Target, a bacterial anthranilate synthase (possibly a single domain of it): MILLIDNYDSFAFNLYQSLAGMGAQVHVVRNDAHSVEALLEQAPTAIVLSPGPGRPKDAGVCLDLLAALPKGLPVLGVCLGHQSLVEHYGGDLEVDEGPVHGKASLVHHDGQGLFRGLPSPFPCGRYHSLRAVRATLPDCLELRAWTEAGDVMAVQHTGEAHFGLQFHPESILTPQGDQLLAQFLLLSGEPATAR

Starting nanobody: QVQLQESGGGLVQAGGSLRLSCAGSGRVSEMDIMAWFRQAPGKEREFVSSINRDGNRSVYRDSVKGRFTIARDNAANAVYLQMNSLKPEDTAVYYCAAKYYFAEDRYWGQGTQVTVSS

In silico complex, binder last:
């Protein structure tokens, strides 16, 4: 079962629909509905941290859950979830001086991890006012995707199957988004059928 | 309806091993989570370990991690707890439990006594 932590995001249902539409069993819980212990006792095969408002400190159990993860448990962080993952591993966040409001950006990548077999660049939907600071990314987070301006768009941990996407793979503005999600599902041991 | 019955408890010396079994009746293989809990005299019941339906993910209380192994056999409608390197503090009644994901209620067994002597 995929555990989807809903950070009170108006589009978390779209992320649920994409994953469930690929055949995954997904349980959606709000970031303040259960303790970390209760969540982990469900023995999920992977965790997804949704988009949401605010900073990682405002995202309920997300940081505490990341601190308590068992070894080998796949995690995908989307937007706020990505920012939570970056902060958990010791990276910094900053406010965008020019926030992105529902725009597609061309995202370049290195063809590794979740980006295997995807064109580079490709369009990605963005809906954020916070971003990871590229210069202070910790050594344990590899940069996987970026904009032409050099903004961090995706990271992957060097040792754990922990992935962060600053852009929204569930957005209509991200045509290859289901391929990224299908790659993540393969790591979880859940059924996955790309559309 | 699910009914659970534990077995394999007993008296063992510290450093020894026991294997607990939980036999299920009804559709135990359809339960999302199978778990072991324990209750020592004068204490509240505490979580020990859980395992998902497919048997590919397990969770352990920190104090038993590396010493205890949970396993699930859906064809046999059974759950097991292999307990190695037993300590006197592991002395408790051990309960098998089953539930659906995020269900408030669990199905409980009657318990089996484990006593670890020093």
């Amino acid at each position: 079962m995929i555990l989807l932590i809903d950070n009170y995001d108006s589009f978390a249902f779209n992320l649920y629909q994409s994953l469930a539409g690929m055949g995954a069993q997904v349980h959606v819980v709000r970031n303040d509905a259960h303790s970390v212990e209760a969540l982990l006792e469900q023995a999920p095969t992977a965790i997804v941290l949704s988009p949401g408002p605010g900073r990682p400190k405002d995202a309920g159990v997300c940081l505490d859950l990341l601190a308590a993860l068992p070894k080998g448990l796949p995690v995908l962080g989307v937007c706020l979830g990505h920012q939570s993952l970056v902060e958990h591993y010791g990276g910094d966040l900053e406010v965008d001086e020019g926030p992105v409001h529902g725009k597609a950006s061309l995202v370049h990548h290195d063809g590794q991890g979740l980006f295997r077999g995807l064109p580079s660049p490709f369009p990605c939907g963005r809906y954020h006012s916070l971003r990871a600071v590229r210069a202070t990314l910790p050594d344990c987070l590899e940069l996987r995707a970026w904009t032409e301006a050099g903004d961090v768009m995706a990271v992957q941990h060097t040792g754990e199957a922990h992935f962060g996407l600053q852009f929204h793979p569930e957005s209509i503005l991200t045509p290859q988004g289901d391929q990224l999600l299908a790659q993540f599902l393969l790591l979880s041991g859940e059924p996955a059928t790309a559309r | 309806q699910v009914q659970l019955q534990e077995s394999g408890g007993g008296l063992v010396q510290a450093g020894g091993s026991l294997r607990l079994s939980c036999a299920g009746s009804g559709r135990v293989s359809e339960m999302d989570i199978m778990a072991w809990f324990r209750q020592a005299p004068g204490k509240e019941r505490e979580f020990v370990s859980s395992i998902n339906r497919d048997g590919n993910r397990s969770v352990y209380r920190d104090s038993v991690k590396g010493r205890f192994t949970i396993a699930r056999d859906n064809a046999a409608n059974a759950v097991y707890l292999q307990m190695n390197s037993l300590k006197p503090e592991d002395t408790a009644v051990y309960y098998c439990a089953a539930k659906y994901y995020f269900a408030e209620d669990r199905y409980w067994g009657q318990g089996t006594q484990v006593t670890v002597s020093s």

The site centers on the target's helical stretch from Ala38 to Gln42 and the loop that follows, with strand residues Leu3, His27 and Val29 alongside. Numbering runs sequentially along each chain, without an antibody scheme. All structures and outcomes here come from computation, not from an assay. Each variant is compared with the baseline, the best design up to that point.

The first variant changes the nanobody's valine 59 to threonine and phenylalanine 102 to lysine. Val59, in CDR2, rests on target Leu40 and Ala43. Phe102, in CDR3, lies against target Leu3, His27, Val29, His34, Leu39 and Gln42, and its backbone hydrogen-bonds to Gln42. The predicted hold on the target is much weaker, with no reliable pose. Both replacements bring polar groups to largely greasy surfaces, a likely cost.

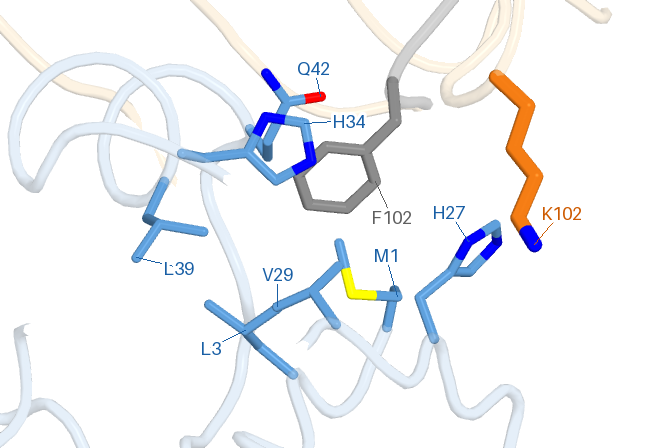
Phenylalanine 102 to lysine, overlaid on the baseline pose near target Leu3, Val29 and Leu39, with the old side chain gray, the new one orange and target residues blue. Only one of the repeated predictions is pictured each time, with dashes for its possible hydrogen bonds; the text counts only contacts that most of the models share.

Next, CDR3 tyrosine 101 goes to phenylalanine. The tyrosine touches target Met1, His27 and Gln42. This replacement leaves predicted binding about where it was and is not kept. Phe101 retains those neighbors and adds target Gln25, so the hydroxyl seems dispensable.

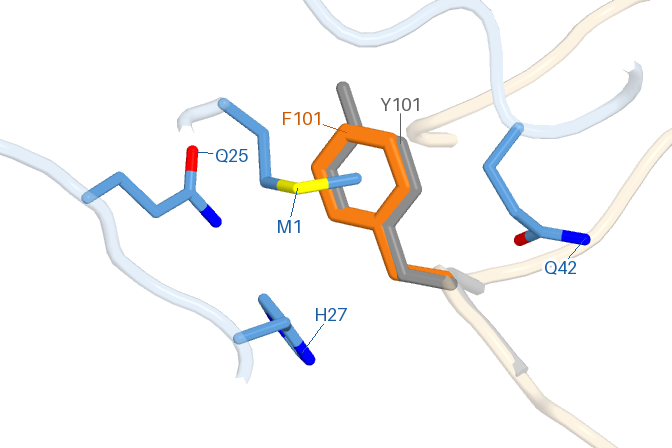
Tyrosine 101 to phenylalanine, with target Met1, Gln25, His27 and Gln42.

Changing tyrosine 101 to glycine and phenylalanine 102 to asparagine removes both rings that meet target His27 and Gln42. The computed effect on binding is unfavorable, and the placement becomes uncertain. Lost nonpolar surface is a plausible cause, and glycine may also loosen the loop.

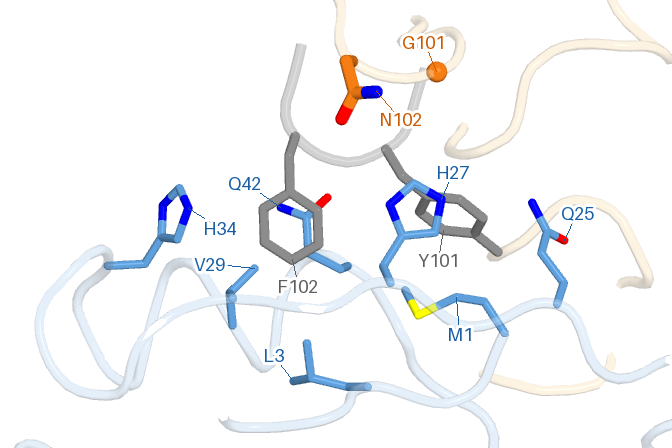
Glycine 101 and asparagine 102, overlaid on the baseline pose by target Met1, His27 and Gln42.

At the same two rings, another variant takes tyrosine 101 to lysine and phenylalanine 102 to tyrosine. For predicted binding, this is very harmful. No dependable pose emerges, but a charge beside target Met1 and a hydroxyl near Leu3 and Val29 could each be costly to bury.

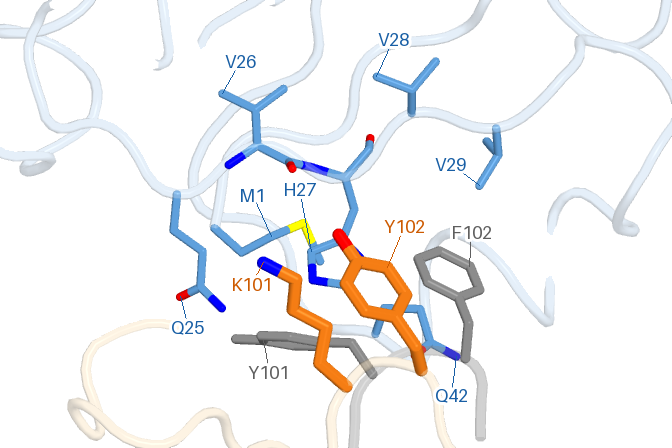
Lysine 101 and tyrosine 102, overlaid on the baseline pose by target Met1, His27 and Val29.

With tyrosine 101 to methionine and phenylalanine 102 to histidine, the side chains flanking target His27 change again. The modelled hold is far weaker, and the nanobody has no settled position. Histidine may be too polar for this patch, though methionine could share the blame.

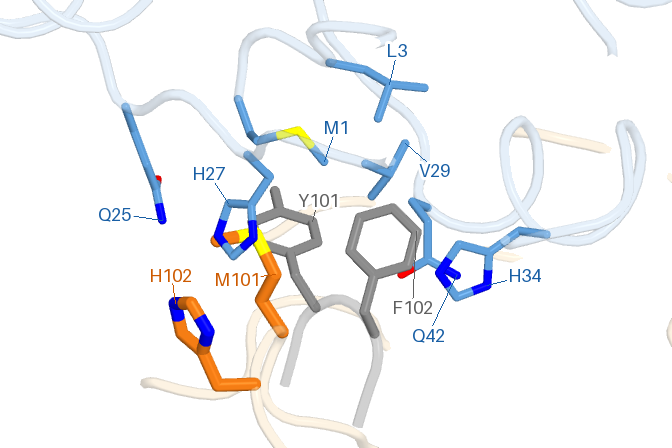
Methionine 101 and histidine 102, overlaid on the baseline pose by target Leu3, His27 and Val29.

Now arginine 57 goes to isoleucine and phenylalanine 102 to leucine. Arg57, in CDR2, lies along target Ala43, Thr45 and Leu73 and hydrogen-bonds to the Gly72 backbone, while Phe102 covers the patch around Val29. Placed in the baseline, the pair shifts predicted binding very unfavorably, leaving no trustworthy pose. Trimming contacts in two loops at once may be too much.

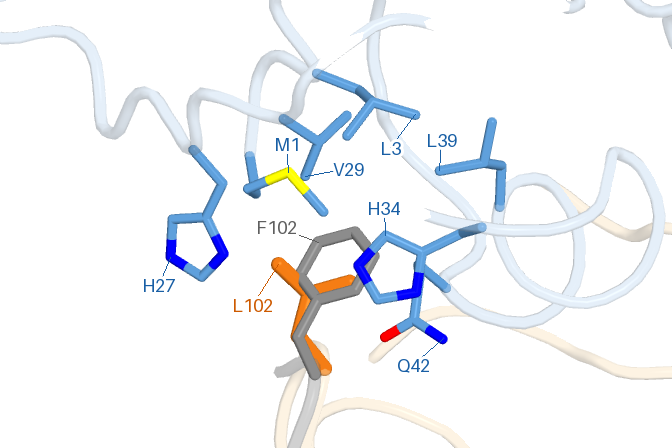
Phenylalanine 102 to leucine, with target Leu3, His27, Val29 and Leu39.

Phenylalanine 102 to leucine on its own tests just the ring over that patch. The expected effect is unfavorable, though less so than with the pair, and the pose is again unresolved. In this background, leucine probably covers too little of the surface.

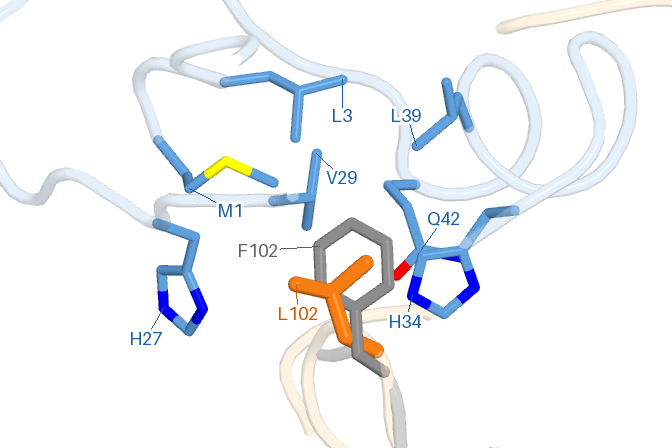
Phenylalanine 102 to leucine alone, with target Val29, His34, Leu39 and Gln42.

Lysine 99 to arginine and phenylalanine 102 to tryptophan enlarge two CDR3 side chains, one grazing target Gln42 and the other spanning Leu3 to Leu39. For modelled binding, this is strongly detrimental. Crowding near Gln42 is possible, but without a credible pose that remains a guess.

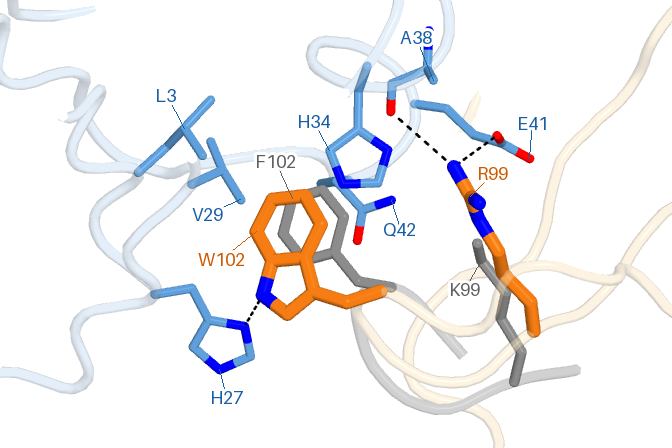
Arginine 99 and tryptophan 102, with target His34, Ala38, Glu41 and Gln42.

Asparagine 52 to serine comes paired with tyrosine 101 to phenylalanine. Asn52, in CDR2, only brushes target Ala43 and Thr45, while Tyr101 sits on Met1, His27 and Gln42. The predicted hold is weaker and the pose uncertain. Since Phe101 alone is neutral, suspicion falls on the serine, which may be too short to support the loop or reach the target.

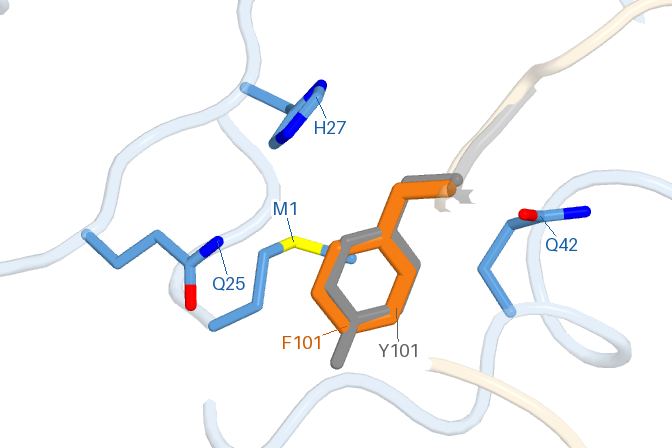
Tyrosine 101 to phenylalanine, with target Met1, Gln25, His27 and Gln42.

Isoleucine 33 to histidine alters the CDR1 contact with target Gln42, and the accompanying arginine 57 to glutamine alters the side chain that reaches Gly72 and Leu73. Together they push computed binding sharply down, with no clear placement. Both positions may prefer the nonpolar carbon the original side chains supply.

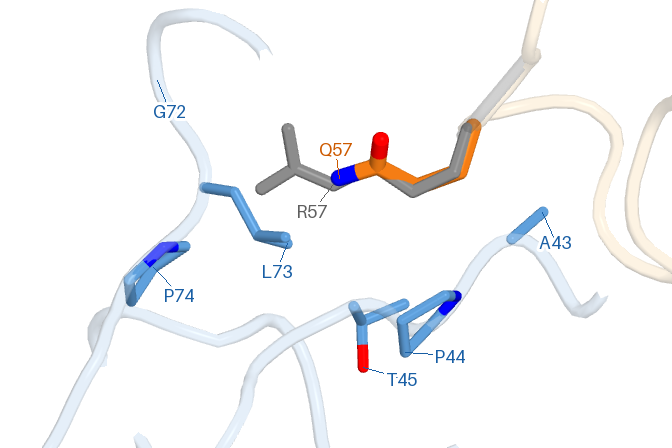
Arginine 57 to glutamine, overlaid on the baseline pose by target Ala43, Thr45, Gly72 and Leu73.

Isoleucine 51 to methionine changes a CDR2 residue with no consistent target contact. The predicted effect is unfavorable, and the pose is no longer well defined. Contacts do not explain this, though Ile51 may brace the loop from within.

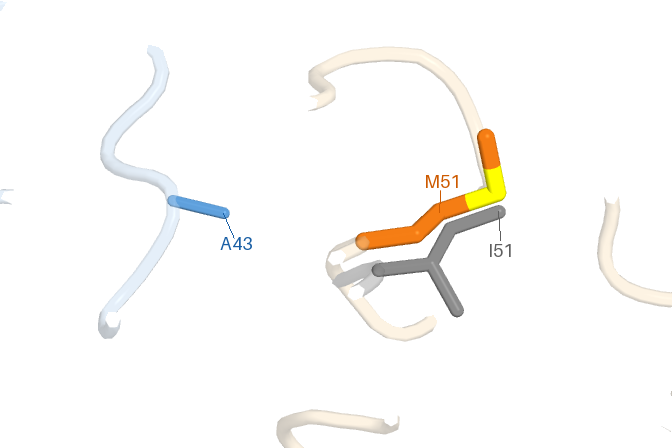
Isoleucine 51 to methionine, with target Ala43.

Valine 59 to methionine and phenylalanine 102 to isoleucine keep the residues facing target Leu40 and Val29 hydrophobic. For expected binding, the combination is very damaging and yields no convincing pose. Shape presumably matters as well as greasiness.

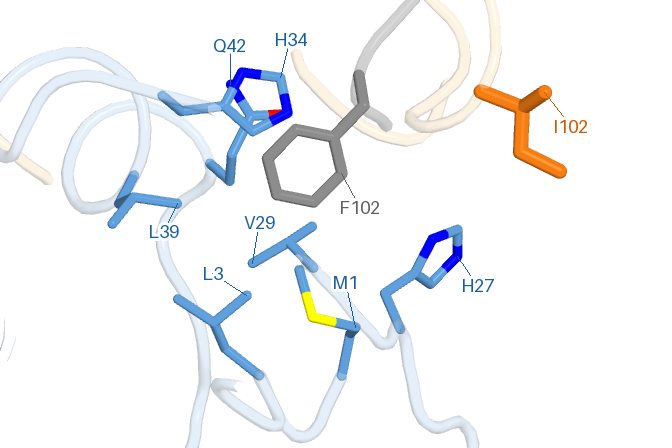
Phenylalanine 102 to isoleucine, overlaid on the baseline pose by target Leu3, Val29 and Leu39.

Isoleucine 33 to valine shortens the side chain on target Gln42, and arginine 57 to isoleucine removes the group bonded to Gly72. The predicted hold is stronger, and this becomes the baseline. Val33 still meets Gln42, Ile57 rests on target Ala43 and Thr45, and the nanobody's Ser50 now packs against target Glu41. Compact side chains may let this face seat more closely, but neither replacement can be credited alone.

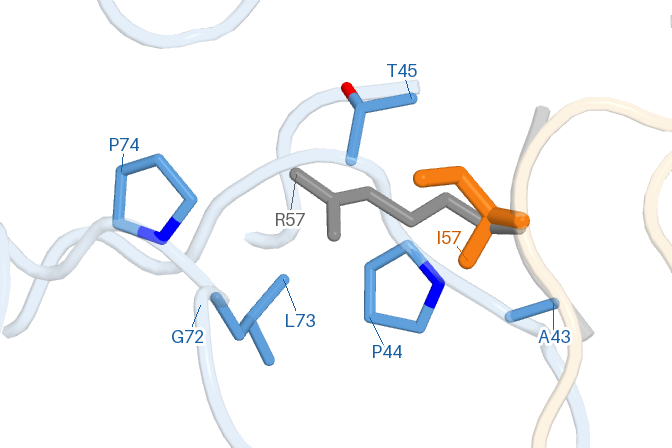
Arginine 57 to isoleucine, with target Ala43, Thr45, Gly72 and Leu73.

Tyrosine 101 to phenylalanine returns on this background, where the tyrosine still touches target Met1, His27 and Gln42. It shifts predicted binding favorably and is carried forward. The ring keeps the same partners, while the nanobody's Val33 and framework Phe37 gain contact with target Glu41. The same replacement was neutral earlier, so the benefit probably depends on how the surrounding face sits.

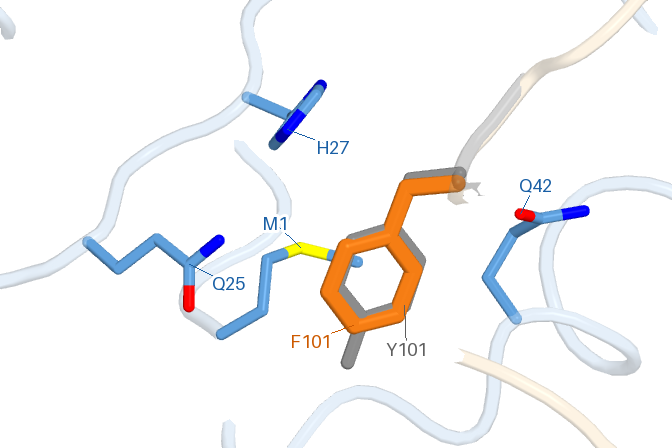
Tyrosine 101 to phenylalanine in the Val33 and Ile57 background, with target Met1, His27 and Gln42.

Valine 59 to glycine strips the side chain from target Leu40 and Ala43, while lysine 99 to glutamine neutralizes a residue lightly touching Glu41 and Gln42. The computed effect is severely unfavorable, with no firm pose. A gap over Leu40 or the loss of positive charge near Glu41 could be responsible.

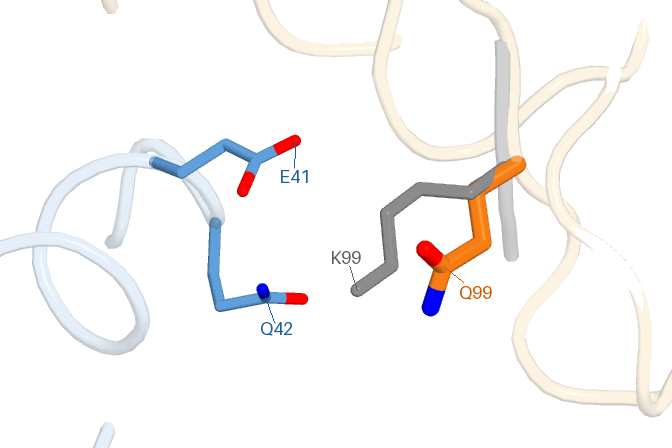
Lysine 99 to glutamine, overlaid on the baseline pose by target Glu41 and Gln42.

Aspartate 54 to leucine changes a CDR2 residue with no stable target contact, and phenylalanine 102 to leucine again replaces the ring over target Leu3, Val29 and Leu39. For predicted binding, the pair is beneficial, and both are kept. The pose shifts. Leu54 reaches target Thr45 and Gly189, Ile57 reaches Leu73, and Asn52 hydrogen-bonds to the Ala43 backbone. Leu102 keeps His27, His34 and Gln42, including the backbone bond, but gives up Leu3, Val29 and Leu39. The nanobody's Val33 and Phe37 leave target Glu41, and its Phe47 leaves Glu37. Leu102 alone hurt the starting design, so the added CDR2 contacts plausibly compensate, although Leu54 is never tested separately.

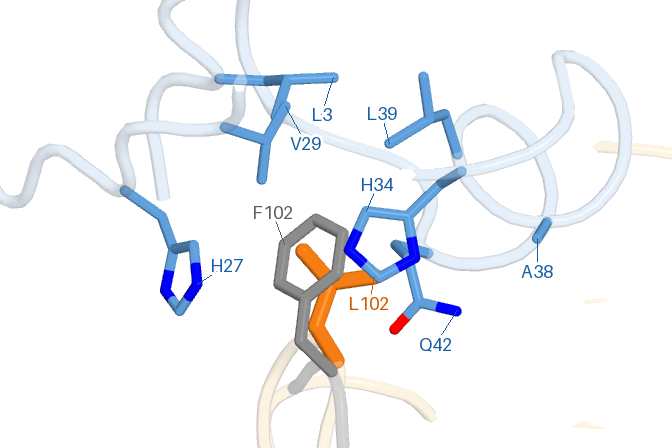
Phenylalanine 102 to leucine, with target His27, Val29, His34 and Gln42.

That variant is the best overall, carrying Val33, Leu54, Ile57, Phe101 and Leu102. It is predicted to bind far better than the start, with moderate confidence in the interface.

Final nanobody: QVQLQESGGGLVQAGGSLRLSCAGSGRVSEMDVMAWFRQAPGKEREFVSSINRLGNISVYRDSVKGRFTIARDNAANAVYLQMNSLKPEDTAVYYCAAKYFLAEDRYWGQGTQVTVSS

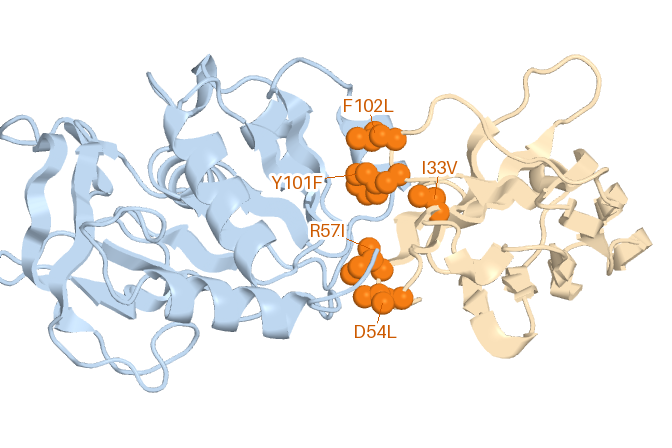
The whole final complex, with the target pale blue, the nanobody pale orange and side chains that differ from the start as orange spheres.

The predictions favor a binder that surrounds target Gln42, with a small branched residue at 33 and hydrogen bonds from Lys99 and the backbone of 102. They favor an aromatic ring at 101 over target Met1 and His27, and phenylalanine at 102, with leucine succeeding only in the shifted pose alongside Leu54. In CDR2, they favor aliphatic side chains at 54, 57 and 59 against target Thr45, Leu73, Ala43 and Leu40. Ser50 and Asn52 bond to the target backbone at Glu41 and Ala43, and framework Phe47 packs on Glu41.

Variants with polar, charged or oversized residues at 102, without the ring at 101, or with Val59 or Lys99 replaced all fare worse in the predictions, though always as paired changes. Ile51 is also best left alone. Because the same replacement can fare differently as its neighbors change, recheck each one in the current design.